# Shaping a nanobody against 7,8-dihydroneopterin aldolase

The target, 7,8-dihydroneopterin aldolase from Chitinophagaceae: MRSHFRISLEGLLFHAPHGVYEGEALTGNGFEVDVFLDMDAGVPVSGLEDTVNYVQAYELIRSIMDGRQALLETLCQQIATALEGSFSGLQRLEIRIRKRTPAIPSFSGSVGVALVKSYDA

The starting nanobody: QWQLVESGGGLVQAGGSLRLSCTASGFTFEILYEGWYRQTAGNEREWVAFIFNNGGTYYADSVKGRFTISRDNAKNTVYLQMNSLKPEDTAVYYCAALVRTGGRGKRYWGQGTPVTVSS

Backbone model:
């Protein structure tokens, strides 16, 4: 039997000028980000140095989201790269980014990208 | 064996400038990003700035507009130009590199270079 912890940062909200359309760059958009880290449950956690530092993770994500990118896929890739070296026992990383007000007439929903990375031991 | 060697720290008056350097050598795998962290006594290391291998640069709010990170690929060196220094910037500054090993990145650290900003 194998166990894992899922550590999550969910519902992170940003207002940023991402996108390929000129209007998006001028007005910006609302974005929602989720990050999931699946950690091996067999790895001992004995102190603050051994745990996920949520503050540092959030600050990295925010810094990347504050920059301008044409593609949400690029944002996902950069967030994954910034995080993947930071956690022992990381087995899976999932990043979801959703644009809350897409420039699509009469659209009532969200458009987004998810990046999933799996790390075999 | 790999090395990250920092230089350029020292004592400076508030409002002054310093330029830190970090030279990387001996890495046999791709470096995905390089950057700077800093640490004051009794606190965790906090990130300051980093530069991705595609050239994208990112900064902590506390230094944005005052610090600039750059890379000289010919010298395998990353620089941190620190302007308008404040006493609050006093810390040991560490160079860091995220290096791809077996499909995952691992973060490596330099030894640190102290910076003291006097009022």
């Amino acid at each position: 039997m194998r166990s894992h912890f899922r550590i999550s940062l969910e519902g992170l909200l940003f207002h940023a000028p991402h996108g390929v359309y000129e209007g998006e760059a001028l007005t910006g958009n609302g974005f929602e980000v989720d990050v999931f880290l699946d950690m091996d449950a067999g790895v001992p956690v004995s102190g603050l140095e051994d745990t996920v530092n949520y503050v540092q993770a959030y600050e990295l994500i925010r810094s990347i989201m504050d920059g301008r990118q044409a593609l949400l896929e690029t944002l996902c890739q950069q967030i994954a790269t910034a995080l993947e070296g930071s956690f022992s026992g990381l087995q899976r990383l999932e990043i979801r980014i959703r644009k809350r007000t897409p420039a699509i007439p009469s659209f009532s929903g969200s458009v987004g990208v998810a990046l999933v990375k799996s790390y075999d031991a | 064996q790999w090395q990250l060697v920092e230089s350029g720290g020292g004592l400076v008056q508030a409002g002054g400038s310093l330029r830190l350097s970090c030279t990387a050598s001996g890495f046999t795998f791709e470096i995905l990003y390089e950057g700077w962290y800093r640490q004051t006594a009794g606190n965790e290391r906090e990130w300051v700035a980093f530069i991705f291998n595609n050239g994208g640069t990112y900064y902590a709010d506390s230094v944005k507009g005052r610090f600039t990170i750059s890379r000289d690929n010919a010298k395998n060196t990353v620089y941190l130009q620190m302007n308008s220094l404040k006493p609050e910037d006093t810390a040991v500054y560490y160079c860091a590199a995220l290096v791809r090993t077996g499909g995952r990145g691992k973060r490596y650290w330099g030894q640190g270079t102290p910076v003291t900003v006097s009022s």

The site is largely helical, centred on target residues Gln56 to Ile64 and Gln78 to Ser86, with Lys117 and Tyr119 alongside. Residues are numbered sequentially along each chain, not by an antibody scheme. Every structure and outcome here is a model's prediction, and none comes from experiment.

Each design makes several swaps in the parent, the best nanobody so far.

## The CDR contacts with the helices

Design 1 changes Tyr58 to Ala, Tyr59 to Ser and Arg107 to Ser. The predicted consequence is weakened binding. In the parent, Tyr58 rests on target Ser63 and Ile64 and hydrogen-bonds to Gln78, while binder Arg107 bonds to target Ser86. Shorter side chains probably cannot reach these partners, although the variant has no reliable pose to confirm it.

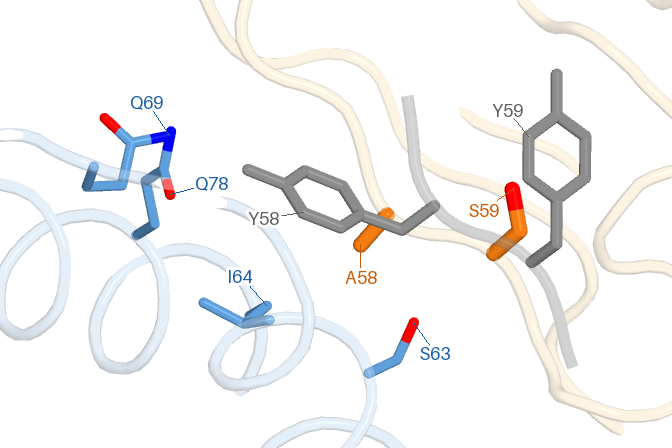
Tyr58 to Ala and Tyr59 to Ser (old side chains gray, new orange), with target Ser63, Ile64 and Gln78 (blue). The close-ups each come from a single predicted structure, whose polar contacts are dashed; a bond that most other predictions lack is treated as absent in the text.

If Leu32 to Tyr, Phe52 to Tyr and Arg104 to Tyr are engineered in, as in design 2, the target is expected to find a looser partner. The original residues lie against target Thr81, Gln78, and the Leu90 and Tyr119 pair, respectively. Tyrosines may crowd these spots, but their placement is uncertain.

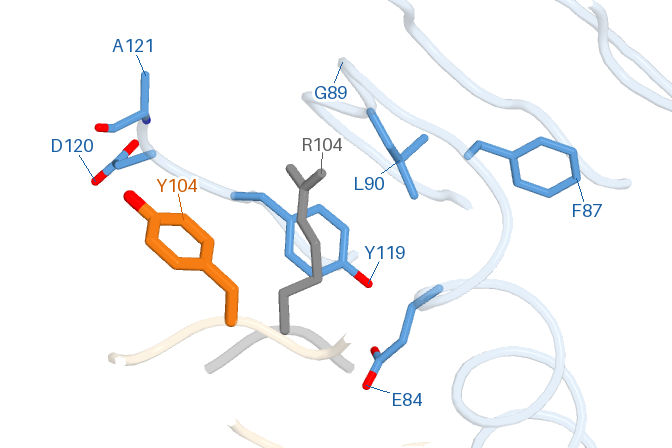
Arg104 to Tyr, overlaid on the parent's pose near target Leu90 and Tyr119.

Design 3 tries Gly56 to Asn, Leu98 to Val and Arg100 to His; binding rises, per the model. Asn56 offers an amide that hydrogen-bonds to target Gln78, where glycine has no lasting contact. The smaller Val98 keeps target Gly85 but releases Thr81, and binder position 100 stays unengaged. The new bond is a plausible cause, though the swaps are not tested apart. This design becomes the parent.

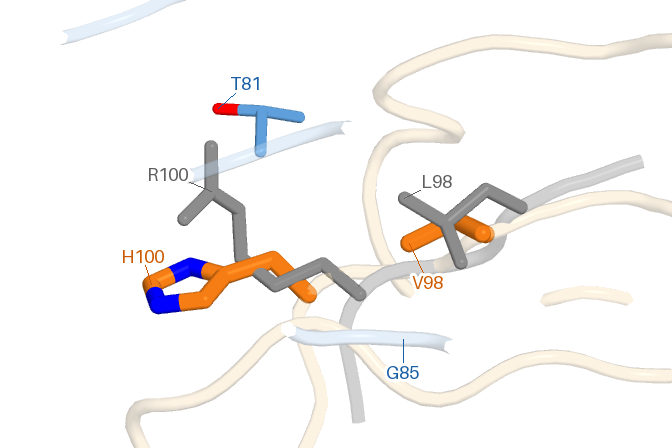
Leu98 to Val and Arg100 to His, with target Thr81 and Gly85.

Design 4, containing Leu32 to Ile, Tyr33 to Leu and Arg107 to Gln, is predicted to bind far more tightly. Ile32 and Leu33 stay against target Thr81, although the tyrosine's contacts with Ala82 go. Gln107 leaves target Ser86, lies on Gly85 and hydrogen-bonds to the backbone of Glu84 and Phe87. An amide both donates and accepts hydrogen bonds, which may suit the exposed backbone at a helix end. Binder Tyr37 also gains bonds to target Gly85 and Ser86. All three swaps carry forward.

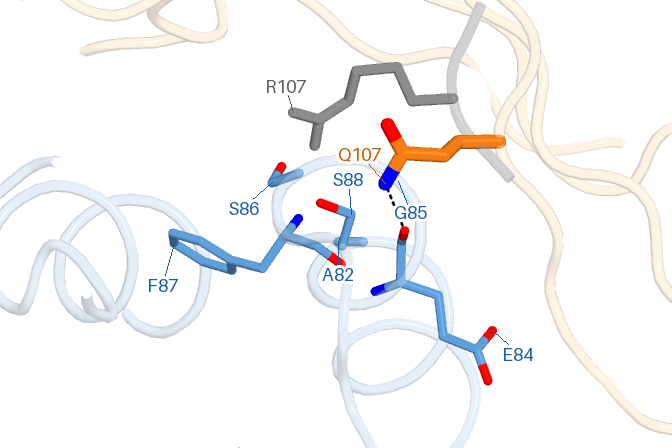
Arg107 to Gln, with target Glu84, Gly85, Ser86 and Phe87.

## CDR3 and the helix end at target Glu84

Design 5 changes Phe52 to Trp, Asn54 to Asp, His100 to Arg and Gln107 to Arg. The computed consequence is greatly weakened binding. No dependable pose emerges, so only the parent offers clues: the Gln107 amide is gone, and tryptophan may be too large for the place Phe52 occupies against target Gln78 and Thr81.

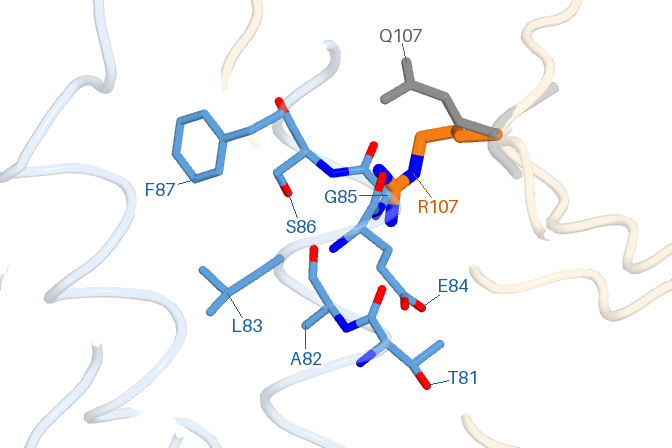
Gln107 to Arg, overlaid on the parent's pose near target Glu84 to Phe87.

With Asn56 to Arg, His100 to Leu, Gly102 to Arg and Gly105 to Val built in, design 6 is expected to be a much looser partner. It gives up the Asn56 amide, which in the parent bonds to target Gln69 and Gln78. The glycines make little or no target contact, but replacing them may restrict how CDR3 bends. The model cannot place this variant with confidence.

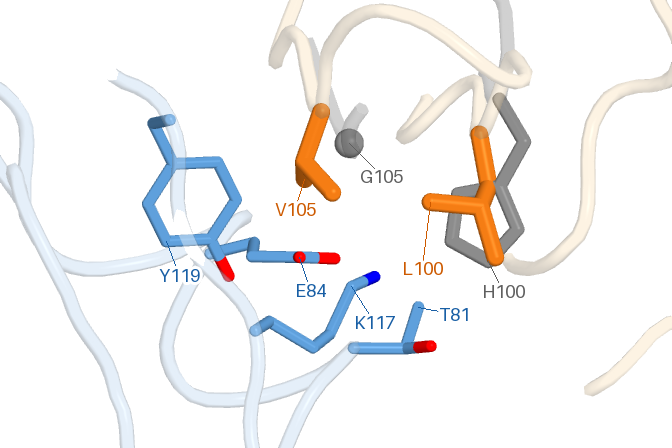
Gly105 to Val and His100 to Leu, overlaid on the parent's pose near target Glu84 and Lys117.

Design 7 tries Leu33 to Tyr, Asn54 to Asp, His100 to Arg and Gln107 to Arg; modelled binding drops sharply. Tyr33 recovers target Ala82, and Arg100 forms a salt bridge with target Glu84, though close to the positive Lys117. Arg107 returns to target Ser86 in place of glutamine's backbone bonds, and binder Tyr37 loses its hold on target Gly85 and Ser86. The salt bridge apparently does not repay these losses.

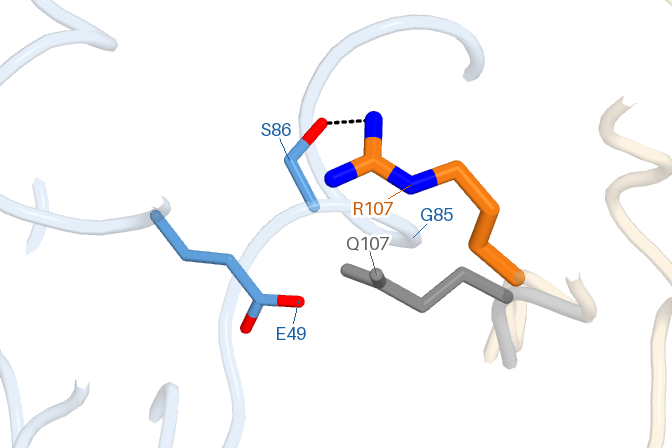
Gln107 to Arg near target Gly85 and Ser86, with the parent overlaid on the new pose.

## The patch around target Gln78, and the CDR3 edge

Design 8, containing Leu33 to Arg, Tyr58 to Phe and Arg104 to Asn, is predicted to bind far more loosely. In the parent, Leu33 sits on target Thr81, Tyr58 bonds to target Gln69 and Gln78, and Arg104 holds target Tyr119. Putting a charge at a packing position and removing the hydroxyl could both be costly, but the new pose is unresolved.

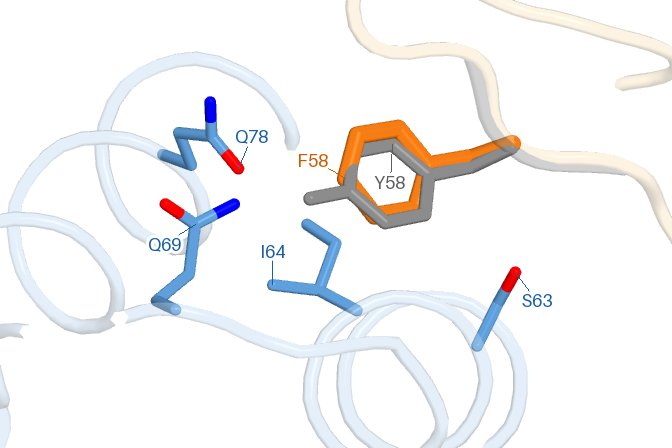
Tyr58 to Phe, overlaid on the parent's pose near target Gln69 and Gln78.

Design 9 changes Tyr58 to Phe, Val98 to Lys and His100 to Pro. The predicted consequence is weaker binding. Phe58 still covers target Ser63 and Ile64 but, lacking a hydroxyl, loses the bonds to Gln69 and Gln78. Binder Lys98 gains a salt bridge with target Glu84, while binder Gln107 loses its bond to that residue's backbone. Again, the lost hydrogen bonds may outweigh an added charge pair.

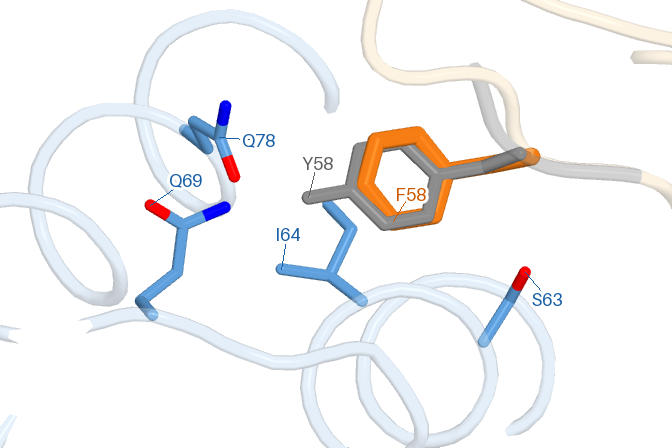
Tyr58 to Phe, with target Ser63, Ile64, Gln69 and Gln78.

If Tyr58 to Met, Arg104 to Trp and Gly105 to Met are introduced, as in design 10, the target is expected to find a far looser partner. Methionine has neither the ring nor the hydroxyl that Tyr58 presents to target Ile64 and Gln78, and the bulkier CDR3 may fit poorly beside target Tyr119. There is no trustworthy pose to check either idea.

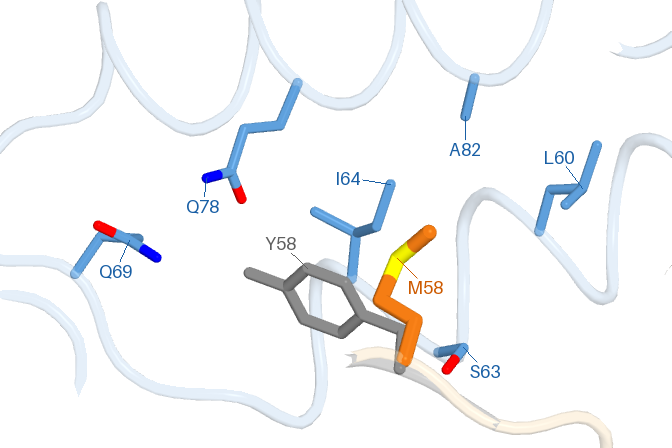
Tyr58 to Met, overlaid on the parent's pose near target Ser63, Ile64 and Gln78.

Design 11 tries Asn54 to Trp, Val98 to Gln and His100 to Tyr; binding falls steeply, per the model. Val98 rests on target Thr81 in the parent, whereas Asn54 and His100 only graze the target. Every replacement is larger, so crowding is possible, but the complex is too uncertain to show a cause.

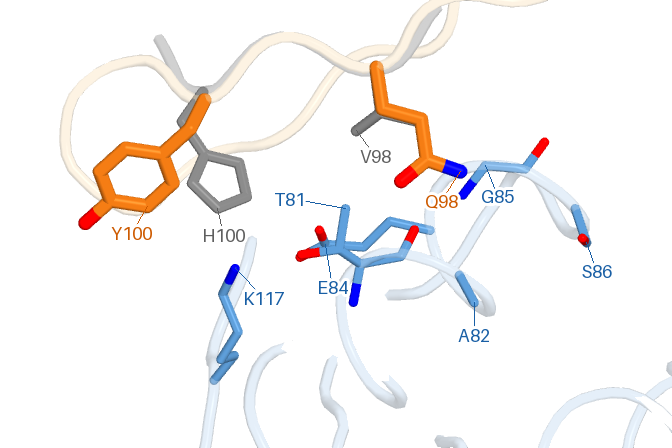
His100 to Tyr and Val98 to Gln, overlaid on the parent's pose near target Thr81 and Glu84.

Design 12, containing Asn56 to Arg, His100 to Leu and Thr101 to Arg, is computed to bind much more loosely. It shares its first two swaps with design 6 and likewise lacks a settled pose. Since Thr101 has no lasting contact to lose, suspicion falls on the loss of Asn56's bonds to target Gln69 and Gln78, though no swap is isolated.

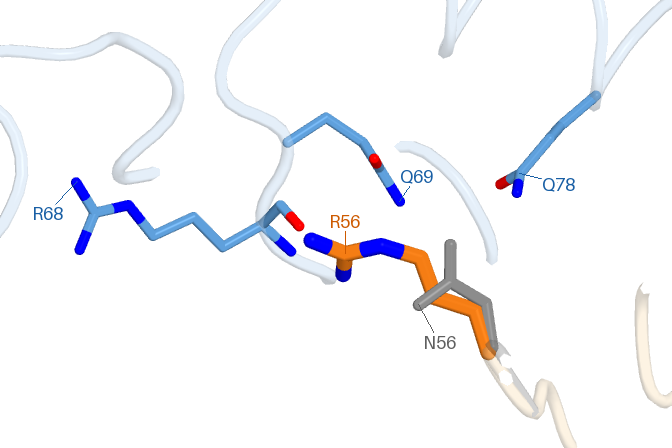
Asn56 to Arg, overlaid on the parent's pose near target Arg68, Gln69 and Gln78.

## From target Leu60 across to Tyr119

Design 13 changes Phe50 to Ile, Asn54 to Asp, Thr101 to Val and Arg104 to Ala. The predicted consequence is strengthened binding. Asp54 hydrogen-bonds to target Gln78, whose amide is a natural donor for a carboxylate. Ala104 still touches target Tyr119 without arginine's backbone bond, and Val101 remains free.

Ile50 only brushes target Leu60 and Ala82, where phenylalanine packs, yet binder Leu33 now reaches target Ala82 and binder Phe52 reaches target Ile64. A smaller residue may let its neighbours settle closer. Binder Tyr37 trades its hydrogen bonds for packing against target Gly85. This design is the new parent.

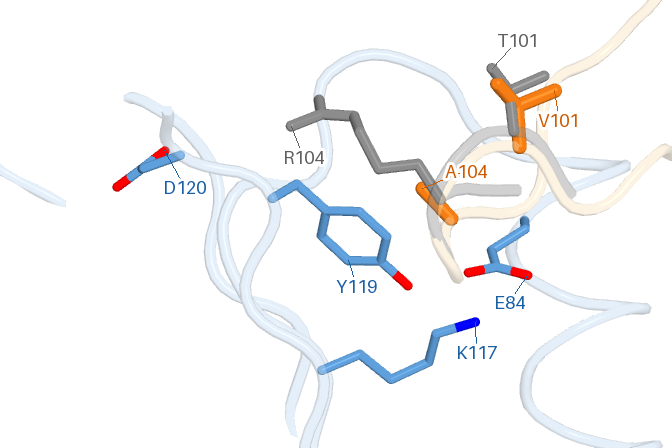
Arg104 to Ala and Thr101 to Val, with target Glu84, Lys117 and Tyr119.

With Ile50 to Phe, His100 to Arg, Ala104 to Arg and Gln107 to Arg engineered in, design 14 is expected to be a looser partner. Binder Tyr37 regains its bonds, but Leu33 and Phe52 lose their added packing, and the bond from His100 to target Thr81 disappears. Arg107 holds only target Gly85, whereas glutamine also bonds to Glu84, Phe87 and Ser88. The Tyr37 bonds thus seem insufficient to compensate.

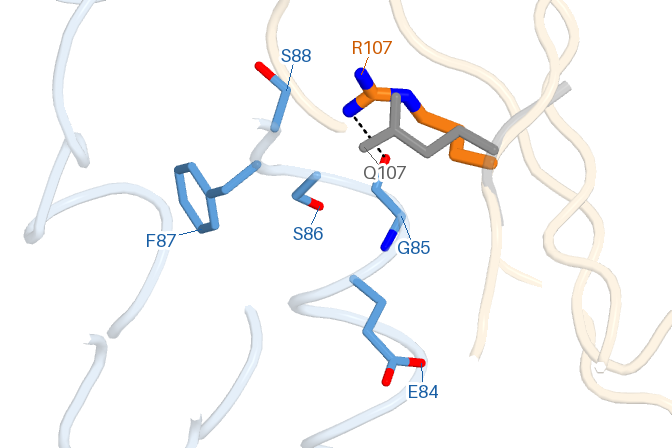
Gln107 to Arg, with target Glu84 to Ser88.

## The CDR3 turn and the central packing

Design 15 tries Ile50 to Phe, Phe52 to Ser and Gly105 to Thr; modelled binding drops greatly. The parent's Phe52 spans target Ile64, Gln78 and Thr81, a surface serine is unlikely to cover. Gly105 bonds through its backbone to target Glu84, an approach a side chain might obstruct. The variant's own position is undetermined.

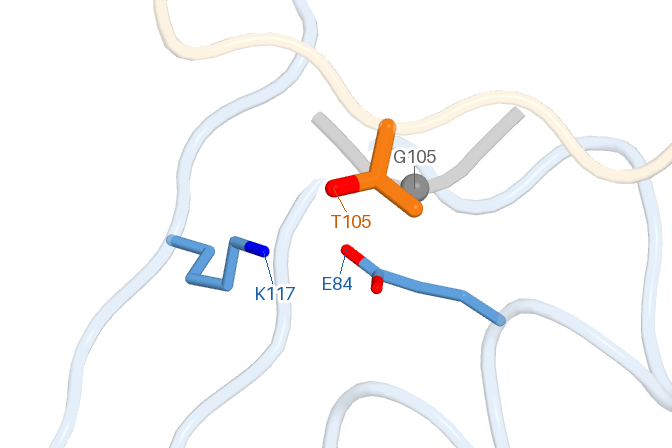
Gly105 to Thr, overlaid on the parent's pose near target Glu84 and Lys117.

Design 16, containing Leu33 to Val, Tyr59 to Asp and Gly105 to Thr, is predicted to bind far more loosely. Valine may fall short of target Thr81 and Ala82. The other swaps alter residues whose backbones bond to target Ser63 and Glu84, so they could act through loop shape, though no credible pose shows this.

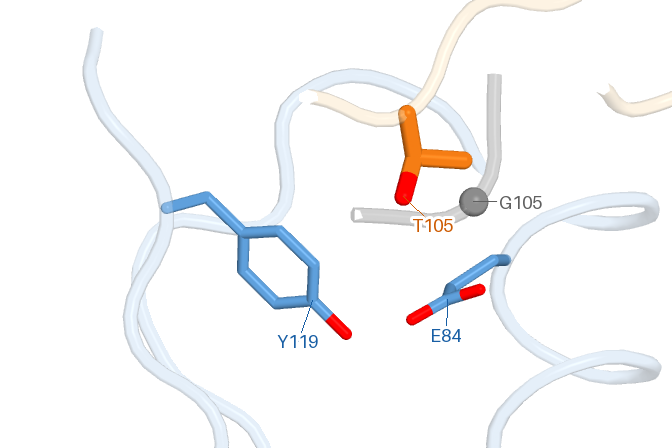
Gly105 to Thr, with target Glu84 and Tyr119.

Design 17 changes Leu33 to Asn, Ile50 to Leu and Tyr58 to Phe. The computed consequence is much weaker binding. In this parent, Tyr58 simply lies on target Ser63 and Ile64, so lost hydroxyl bonds are not an evident explanation. A polar Asn33 against target Thr81 and Ala82 may be unfavourable, but without a firm pose the cause stays open.

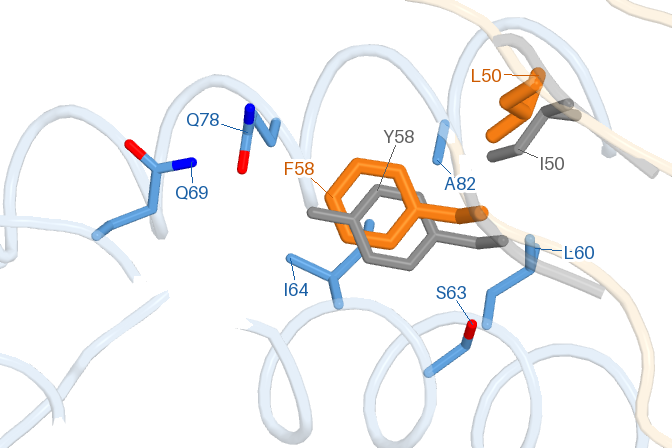
Tyr58 to Phe and Ile50 to Leu, with target Leu60, Ser63, Ile64 and Ala82.

If Phe52 to Trp, Asn56 to Thr and Ala104 to Tyr are introduced, as in design 18, the target is expected to find a much looser partner. The parent's Asn56 only skims target Gln69 and Gln78. The larger rings may matter more, overfilling the contacts with target Ile64 and Tyr119, although the model offers no clear arrangement.

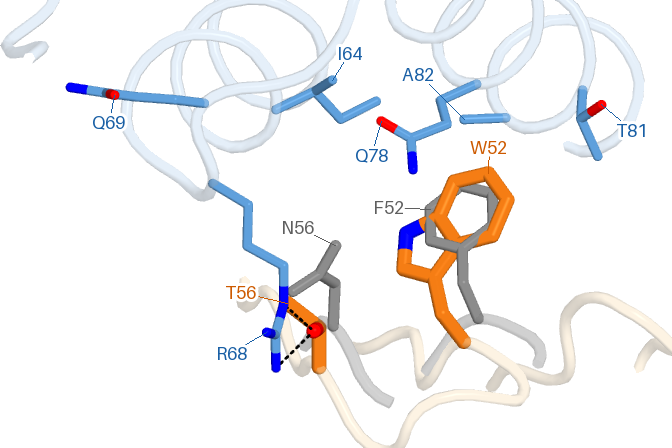
Phe52 to Trp and Asn56 to Thr, with target Ile64, Gln69, Gln78 and Thr81.

## The whole interface

Design 13 is the best overall, with a confidently modelled interface and far better predicted binding than the start. It accumulates Ile32, Leu33, Ile50, Asp54, Asn56, Val98, His100, Val101, Ala104 and Gln107.

Its sequence: QWQLVESGGGLVQAGGSLRLSCTASGFTFEIILEGWYRQTAGNEREWVAIIFNDGNTYYADSVKGRFTISRDNAKNTVYLQMNSLKPEDTAVYYCAAVVHVGGAGKQYWGQGTPVTVSS

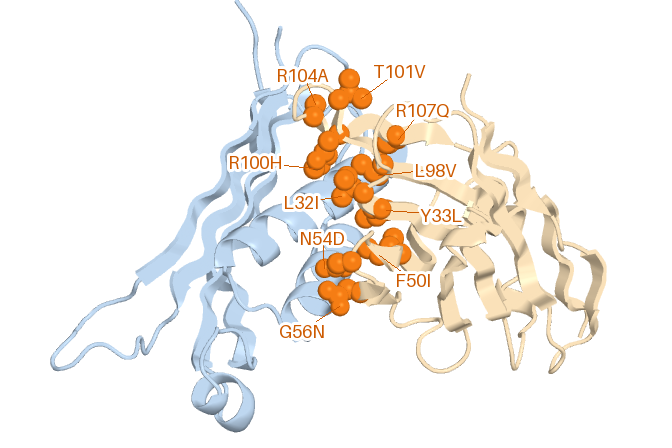
The final complex, with the target pale blue, the binder pale orange and side chains that differ from the start as orange spheres.

Because swaps always come in groups, the preferences at single positions are inferences. Around target Thr81, the predictions favor aliphatic side chains at binder positions 32, 33 and 98, with His100 adding a hydrogen bond. Over target Ile64 they favor the rings of Phe52 and Tyr58, accompanied by the smaller Ile50 and an acceptor such as Asp54 for target Gln78.

At the helix end, they favor a neutral amide at binder position 107, glycine at 105, and alanine at 104 against target Tyr119. The binder's unchanged framework supplies the other side: Glu44, Arg45 and Trp47 engage the target from Asn53 to Leu60, and binder Asp61 pairs with target Arg62.

The predictions disfavor designs that restore Arg107, replace Phe52, Tyr58 or Gly105, or put a shorter, polar or aromatic residue in place of Leu33. Neither design that adds a salt bridge to target Glu84 improves on its parent. In the model, this surface prefers well-fitted packing and hydrogen bonds to extra bulk or positive charge.